# Fitting a minibinder to the recombinase XerD

The starting design is a 77-residue, three-helix minibinder against the tyrosine recombinase XerD from Legionella. Every structure and binding effect here is predicted by computer, not measured.

Target: MNHDDLLNEFRTALEKQDLSPASITSYLQGIKVFTTWVLDFYQQDVGLIEVTSNDLRAYREYISKVLRRKPATINHHIQVLKRFYAWALQAGLISADPASAIHFVKRVTTTKPQALNKEEIHALLRAAGLSTHGLSIRNYAIVQLMIQAGLRVAEVKNLILRDVVIRERSGFVTIVDGKGRKHREVPLNSVARRALTSYLETRDAIAADDSLFTTKRGVSGTVRALQQLITGLAIRANITRINVTAHTLRHTFAVQFLQANPGCLVELAMLMGHESIDTTAIYTRASKEKLAEHIERSGINIDAHHD

Starting binder: MSLYEQLRNALEVLAEDENTELGETAREMIEVLDEMERNEGDPEAMRRLAAEFAALEEELNRVLAEGQAEDEAERAQ

Predicted complex (target, then binder):
């Protein structure tokens, strides 16, 4: 089978998958770079099916040292090869995958990831549940809402009772900017809904425009007080790996959402939106139901009732 | 706010990971996104940039999946 016939079969296989046109274009461009290199490097037509793992290591070196590409670009070219040869193996065109042993390029890092891991999230929630002065249920709900919905601290501070809708199997919070103009709805997963329901049972909800989260004096707190709460809980949770702030919780949400929902960067952007002038052109009612499903998948099922 | 601005805002949250693969990939995606915004109305440029953005998004997904697997492996030990 010649290169053109092989690449046409690969293109057909890519088109049967749920891939964007841009992704298909990137894969085909990557294979073209590789085939050009094979011809130039060996001065003969080495069939793509006859390529060895050593050939692929030489190609990685070429991209790195001759083309001087950045690590993310090198890794994309490696991913292209891994997808192509995995397809060729599954299609019975080869008996062993020469790309399976090829490593991605890694950078040496000097800092730790800013997202909380699952153990740190559990510890933070447990510390919130141990809060004194009758604040445990409130603090637990604040932390869960920030982690599970990714809200900014100012957005949490400004929530009023009317903004929260909780039903048996669904719920959302409505976010309004400081000018009262822009709205987004952030779905609440089961973990956030349970935490908020428990908190709301402790409140006397006299008016729909009363603040959702209140101080011991019954009034809305400040952004600084919420930030200090999170920092204090992290100290009590003995989280020393990183400096935990309200921003850390929002970062954690973004990372966990994308880990649970690969390829959903646009959906994340909708959920984390700043001011939205006209986001209704981007999604429909069906899209809102899909966002709720994504939020349910991203939830950490951690009930931090400690013993 | 345009889709470019919303995507940039989300990527900026991820870009806060200094000196990590996640943060570096997110910063590269912001650069491509900004170039797409500047080349709006040029179909050939947009096709190339969209392919570059898609490639970086796949790299982002790989980095995120690798980090998740590492966390799970540490808990299993």
């Amino acid at each position: 089978m010649n290169h053109d016939d092989l690449l046409n079969e690969f293109r057909t296989a890519l088109e049967k998958q749920d891939l964007s046109p841009a992704s298909i274009t990137s894969y085909l461009q990557g294979i073209k770079v590789f085939t050009t290199w094979v011809l130039d490097f060996y001065q003969q037509d080495v069939g793509l099916i006859e390529v060895t793992s050593n050939d692929l290591r030489a190609y990685r070196e070429y991209i790195s040292k001759v083309l001087r590409r950045k690590p993310a670009t090198i890794n994309h070219h490696i991913q292209v090869l891994k997808r192509f040869y995995a397809w060729a193996l599954q299609a019975g065109l080869i008996s062993a995958d020469p790309a399976s042993a090829i490593h991605f390029v890694k950078r040496v890092t000097t800092t730790k990831p800013q997202a909380l891991n699952k153990e740190e999230i559990h510890a933070l929630l447990r510390a919130a549940g141990l809060s004194t002065h009758g604040l445990s249920i409130r603090n637990y709900a604040i932390v869960q809402l920030m982690i599970q919905a990714g809200l900014r601290v100012a957005e949490v501070k400004n929530l009023i009772l009317r903004d929260v809708v909780i039903r048996e199997r669904s719920g959302f919070v409505t976010i309004v900017d400081g000018k009262g103009r822009k709205h987004r709805e952030v779905p609440l997963n089961s973990v956030a809904r349970r935490a908020l329901t428990s908190y709301l049972e402790t409140r006397d909800a006299i008016a729909a425009d009363d603040s959702l989260f209140t101080t011991k004096r019954g009034v809305s707190g400040t952004v600084r007080a919420l930030q200090q709460l999170i920092t204090g809980l992290a100290i009590r949770a003995n989280i020393t790996r990183i400096n935990v702030t309200a921003h850390t919780l929002r970062h954690t949400f973004a990372v966990q959402f994308l880990q649970a929902n690969p390829g959903c960067l646009v959906e994340l952007a909708m959920l984390m939106g700043h001011e939205s002038i006209d986001t209704t052109a981007i999604y429909t009612r069906a899209s809102k139901e899909k966002l709720a499903e994504h939020i349910e998948r991203s939830g950490i099922n951690i009930d931090a009732h400690h013993d | 706010m345009s889709l470019y601005e919303q995507l940039r805002n989300a990527l900026e949250v991820l870009a806060e990971d200094e000196n990590t693969e996640l943060g570096e990939t997110a910063r590269e995606m912001i650069e491509v996104l900004d170039e797409m915004e500047r080349n709006e109305g040029d179909p050939e440029a947009m096709r190339r940039l969209a392919a570059e953005f898609a490639a970086l998004e796949e790299e982002l997904n790989r980095v995120l999946a690798e980090g998740q697997a590492e966390d799970e492996a540490e808990r299993a030990q």

Binder helix 1 lays L7, A10, L11 and V13 against a hydrophobic patch around target L265, L268 and M272. Helix 2 offers glutamates to target K106 and R107, while helix 3 runs from target S26 past H76 to Q259.

Each step makes substitutions in the template, the best binder so far. They are dropped unless predicted binding improves.

## 1. N19A and E70F

N19 grazes target T109–T111, and E70 forms a salt bridge with target K106. With these substitutions, is binding tightened or loosened?

Result: Loosened, by prediction. A19 only brushes target T109, and F70 finds no steady partner. Losing the charge pair may contribute.

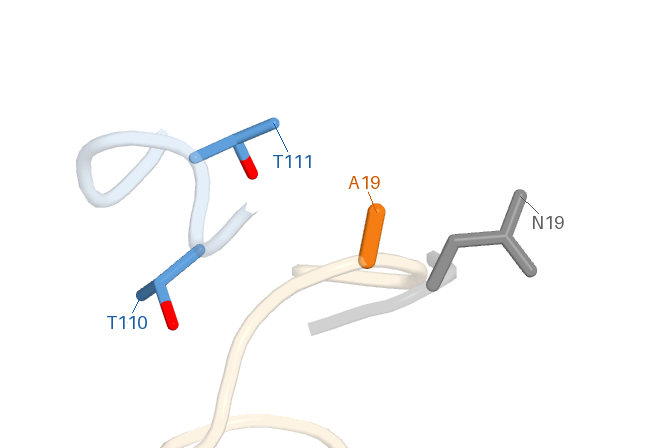
N19A near target T110 and T111, with the old side chain gray, the new one orange and target residues blue. Dashes in these pictures mark polar contacts in a single prediction; the text goes by what most predictions agree on, which may be fewer bonds.

## 2. E28Q and A51L

E28 rests on target K70, and A51 on target T25 and S26. Had the binder carried this pair, would it hold more firmly?

Result: No, less firmly in the model. The binder shifts, Q28 merely grazes target F104, and L51 loses touch. Leucine may be too bulky here.

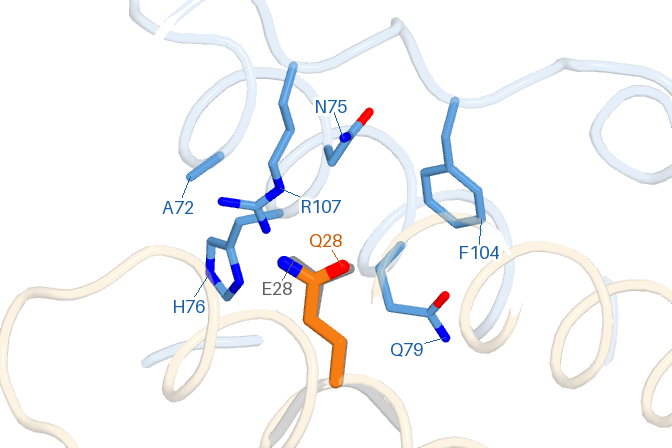
E28Q with target A72, F104 and R107, the old binder overlaid on the new pose.

## 3. E58S and R62K

E58 hydrogen-bonds to target Y27 and pairs with target R83, while R62 leans on target F104. Do these substitutions hurt binding?

Result: Yes, they are predicted to. The binder moves, leaving S58 on target S26 and K62 barely in contact. Short, neutral serine probably cannot replace glutamate's polar links.

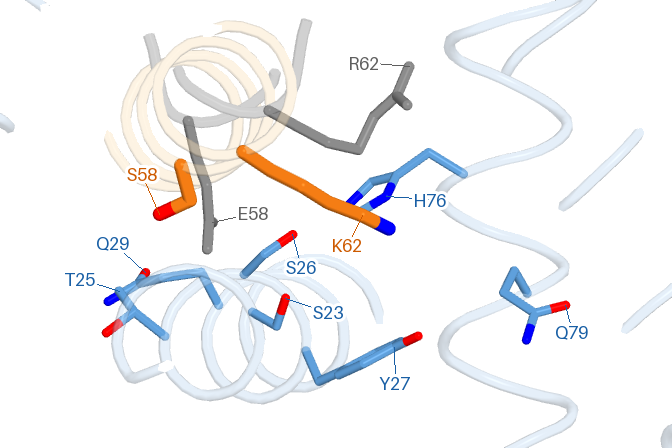
E58S and R62K near target S26 and Y27.

## 4. A10Q and N61H

A10 nestles against target L268 and A269, and N61 against target P262. Is this a gain-of-affinity pair?

Result: No, computed affinity falls sharply. No reliable placement emerges, so contacts cannot explain it. Glutamine may not fit alanine's snug, nonpolar site.

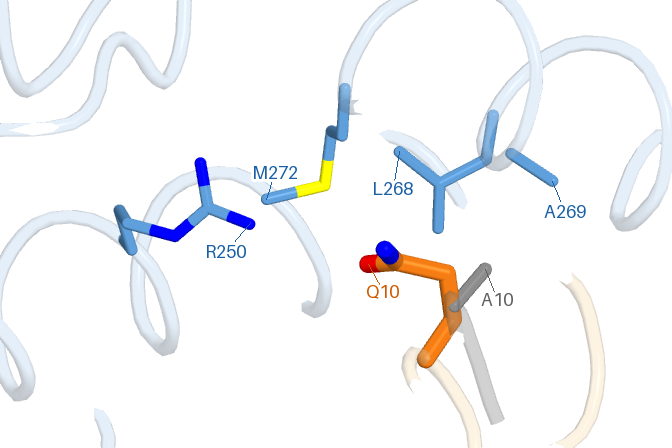
A10Q beside target L268 and A269.

## 5. E21L, A55F and D71W

E21 touches target K106, A55 meets target H76, and D71 barely reaches target N117. How does this trio change affinity?

Result: It raises predicted affinity and becomes the template. In a shifted pose, L21 lies along target R107–T109 and forms a backbone-to-backbone hydrogen bond with target T110. F55 stays on target H76, and W71 spreads over target K112, N117 and R241. Added nonpolar surface probably helps, since even lysine and arginine offer greasy stems, but no single substitution can be credited.

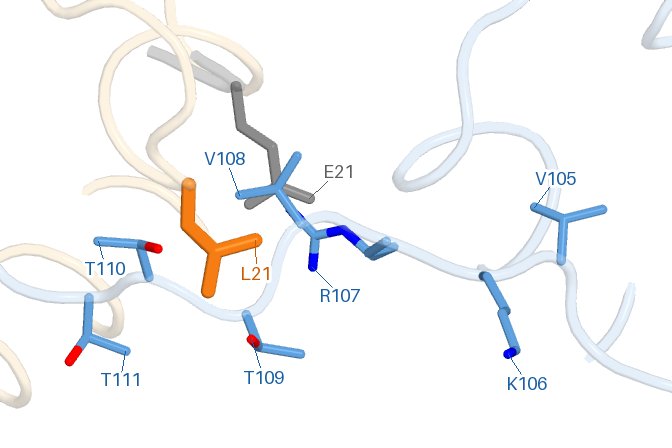
E21L along target R107 to T110.

## 6. R48S, E59W and L64T

R48 rests on target V33, E59 pairs with target R107, and L64 sits on target L258 and Q259. Do these changes tighten or loosen binding?

Result: They loosen it greatly in the model. The binder shifts and S48 loses contact, though T64 keeps leucine's partners. W59 settles around target H76, which may not repay the lost salt bridge.

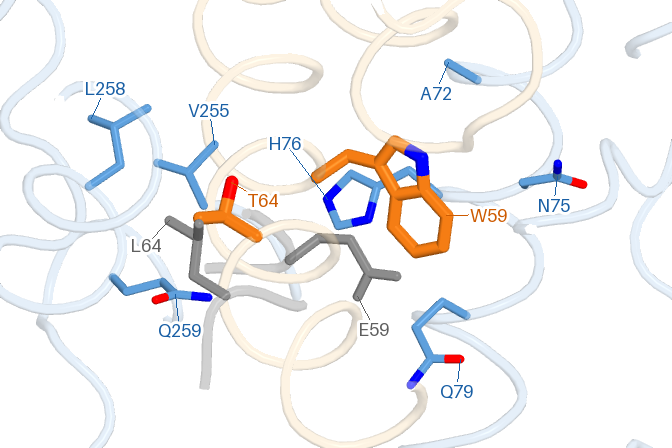
L64T and E59W with target H76, L258 and Q259.

## 7. E16S and L64V

E16 skims target H247, while L64 packs against target L258 and hydrogen-bonds through its backbone to target Q259. Would this pair give a firmer hold?

Result: No, a weaker one is expected. S16 gains a hydrogen bond to target H247, but V64 loses the backbone bond. Valine, like threonine, is shorter and β-branched, and may suit this helical site less well.

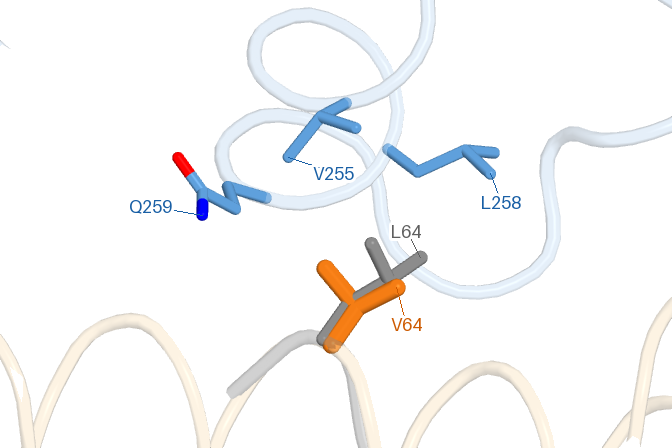
L64V beside target L258 and Q259.

## 8. L11P and E28Q

L11 packs against target L265, and E28 now hydrogen-bonds to target T73 and the backbone of target A72 and T73. Do these substitutions hurt binding?

Result: Yes, severely, by prediction. The pose changes and both new residues barely meet the target. Proline probably distorts helix 1, and glutamine lacks the negative charge that suits the start of a target helix.

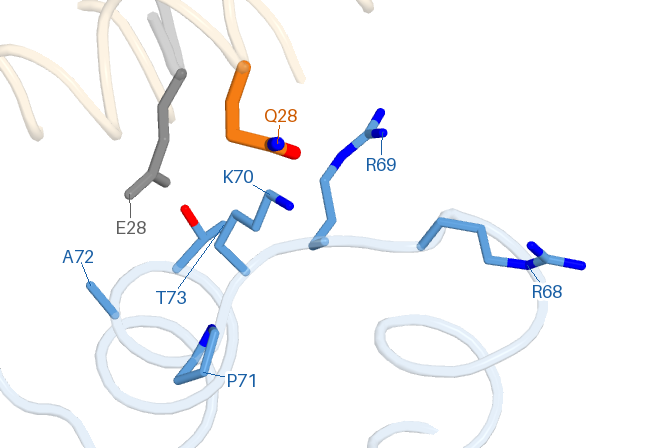
E28Q near target K70, A72 and T73.

## 9. E18M, E70Q and E74N

E18's backbone bonds to target Q114, E70 hydrogen-bonds to target T111, and E74 pairs with target K112. Is this a gain-of-affinity set?

Result: No, modelled affinity drops steeply. None of the replacements keeps a steady contact, and L21 loses its bond to target T110. This basic target loop seems to favor acidic neighbors.

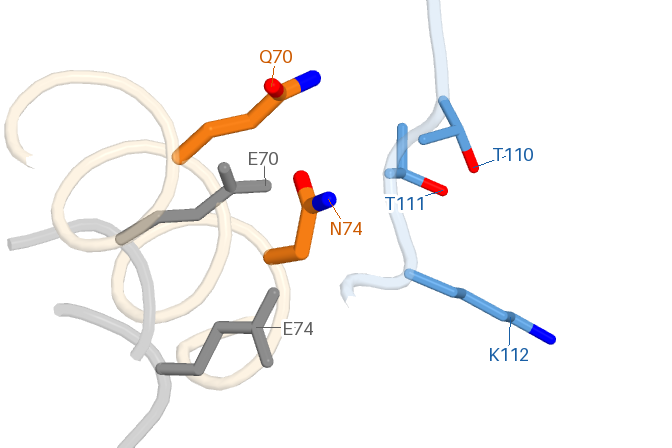
E70Q and E74N near target T111 and K112.

## 10. E24F and A51H

E24 touches target V108, and A51 touches target Q29. How does this pair change affinity?

Result: It lowers predicted affinity substantially. F24 adds contact with target R107, but H51 only grazes the target and L21 slips off target V108. As with leucine, position 51 may lack room.

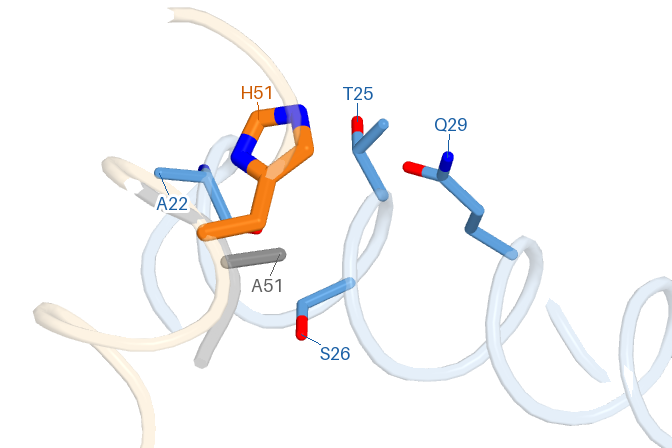
A51H near target S26 and Q29.

## 11. L21P and Q68N

L21 follows target R107–T110, and Q68 rests on target Q259. Is binding tightened or loosened by these substitutions?

Result: Much loosened, the prediction says. N68 keeps its partner, but P21 retains only target V108. Proline has no backbone NH to donate, which could explain the lost bond to target T110.

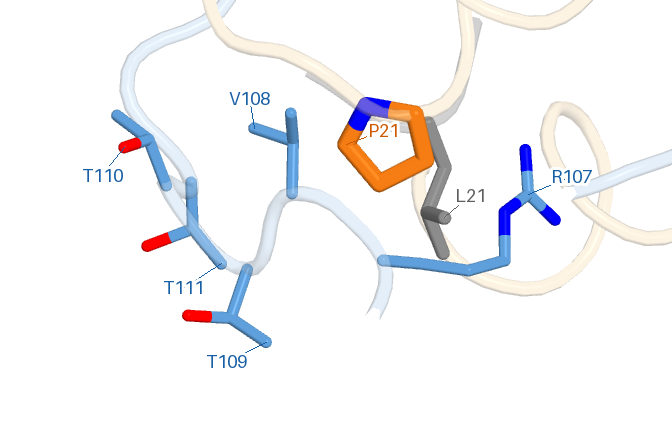
L21P beside target V108 and T110.

## 12. V13E, R47L and V63Y

V13 packs against target H251 and M272, while R47 and V63 skim target Q29 and T111, respectively. With these three replaced, would the binder hold more firmly?

Result: No, far less firmly in the model. L47 loses contact and Y63 stays marginal. E13 gains hydrogen bonds and a salt bridge with target R250, so its contacts do not explain the loss; burying a charge may be costly.

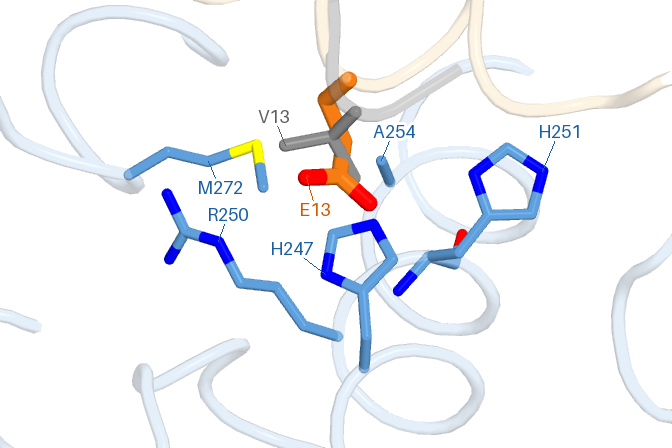
V13E among target R250, H251 and M272.

## 13. V13A, D17E and W71D

V13 covers target M272, D17 bonds to the backbone of target Q114, and W71 lies across target K112, N117 and R241. Does this set hurt binding?

Result: Yes, predicted binding suffers. E17 adds hydrogen bonds to target A115 and H251, but A13 loses its packing and D71 only brushes target K112. Lost nonpolar coverage probably outweighs the new bonds.

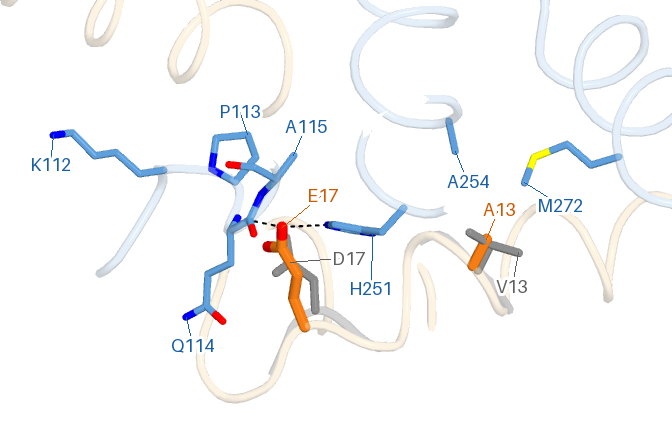
D17E and V13A with target Q114, H251 and M272.

## 14. V13E, E28K and E35V

V13 sits on target H251 and M272, E28 bonds to target A72 and T73, and E35 pairs with target R69. Is this a gain-of-affinity set?

Result: No, computed affinity is greatly reduced. The binder shifts, E13 hydrogen-bonds to target H251, and K28 and V35 lose contact. Replacing two acids probably removes the attraction to target R69 and K70.

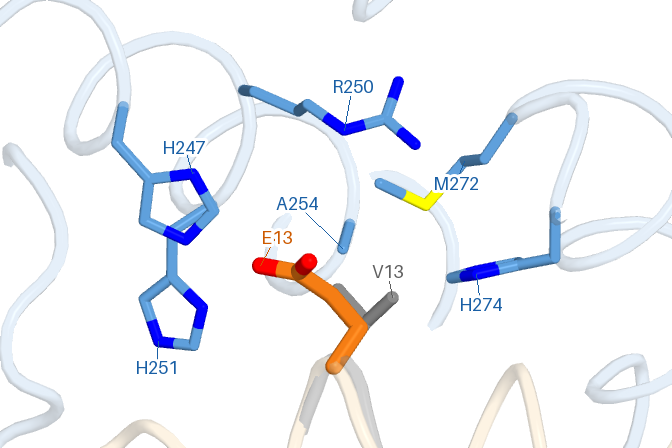
V13E near target H251 and M272, the old binder overlaid on the new pose.

## 15. L21E and F55E

L21 lines target R107–T110, and F55 leans on target H76. How do two glutamates change affinity?

Result: They are predicted to lower it sharply. In an altered pose, E21 pairs with target R107 but loses the bond to target T110, while E55 hydrogen-bonds to target T73. Polar links seem a poor trade for nonpolar packing here.

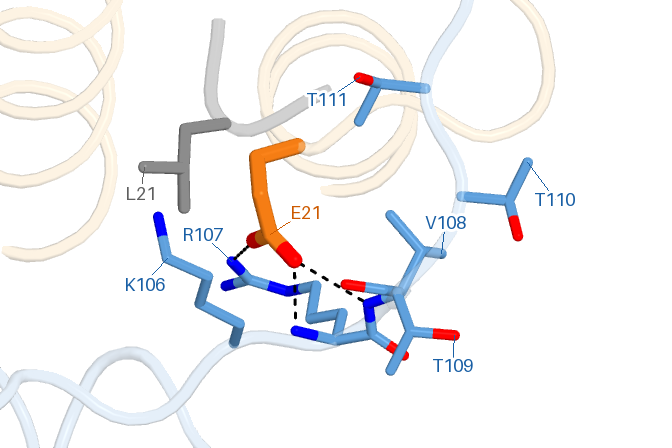
L21E near target K106, R107 and T110.

## 16. L7F, L21F and E59V

L7 packs against target L265 and V266, L21 follows target R107–T110, and E59 pairs with target R107. Do these substitutions tighten or loosen binding?

Result: They loosen it markedly in the model. F7 keeps leucine's partners, F21 loses the backbone bond, and V59 trades the salt bridge for contact with target H76. Shape may matter at position 21 as well as greasiness.

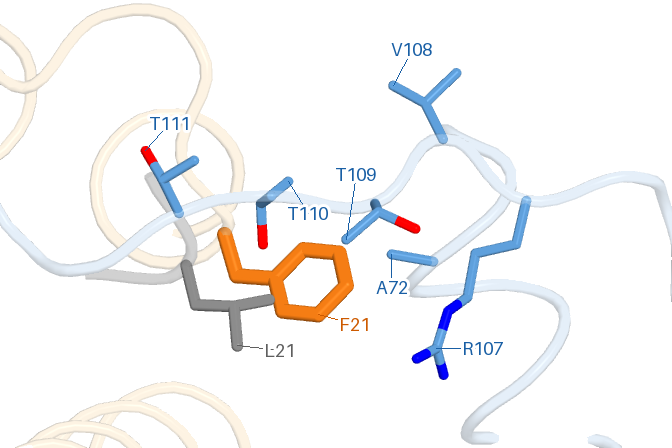
L21F with target A72, R107 and T110.

## 17. N9I and N61D

N9 touches target H274, while N61 rests on target P262 and hydrogen-bonds to the backbone of target G263. Would this pair give a firmer hold?

Result: Yes, a firmer hold is predicted, and both are kept. I9 and D61 retain the same partners, and A51 gains a backbone hydrogen bond to target S26. The contacts explain little, though aspartate may accept a backbone hydrogen bond more strongly than asparagine.

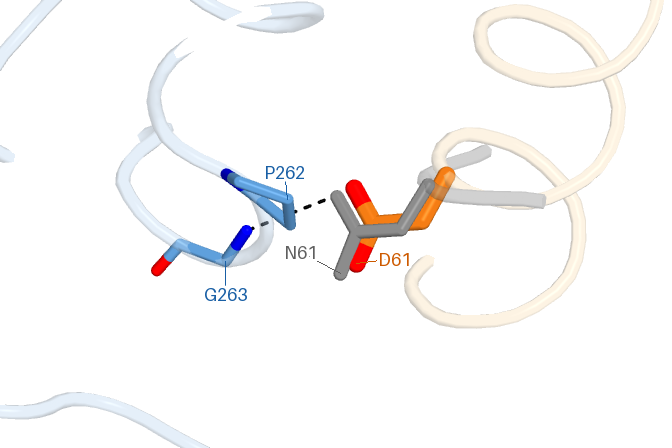
N61D beside target P262 and G263.

## What does XerD want from a binder?

The best design carries N9I, E21L, A55F, N61D and D71W. It is predicted to bind far better than the start, with a confidently modelled interface.

Final binder: MSLYEQLRIALEVLAEDENTLLGETAREMIEVLDEMERNEGDPEAMRRLAAEFAFLEEELDRVLAEGQAEWEAERAQ

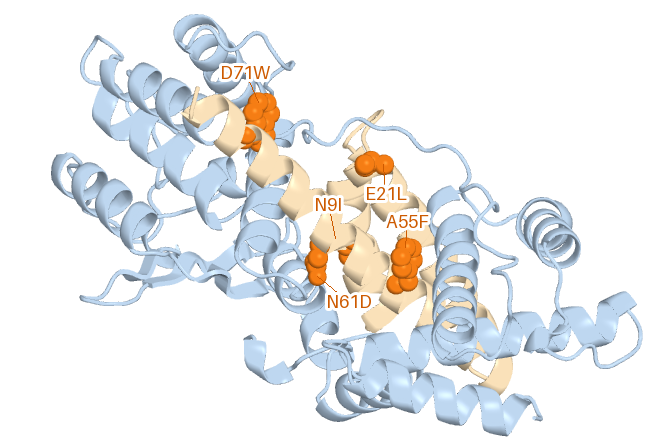
The final complex, with the target pale blue, the binder pale orange and side chains that differ from the start as orange spheres.

Because substitutions came in groups, each position's preference is an inference. The predictions favor a nonpolar helix 1, with L7, A10, L11 and V13 on the patch around target L265 and M272. They also favor leucine at binder 21 along target R107–T110, leucine at 64 on target L258, and aromatics at 55 and 71, against target H76 and K112. Binder 51 seems best kept small.

Acids suit the polar sites: binder E28 at target A72 and T73, E35 at target R69, E59 at target R107, D61 at target G263, and E70 and E74 at target T111 and K112. The predictions argue against removing these charges, putting proline at binder 11 or 21, enlarging 10 or 51, or trading nonpolar packing at 13, 21, 55 or 71 for acidic side chains.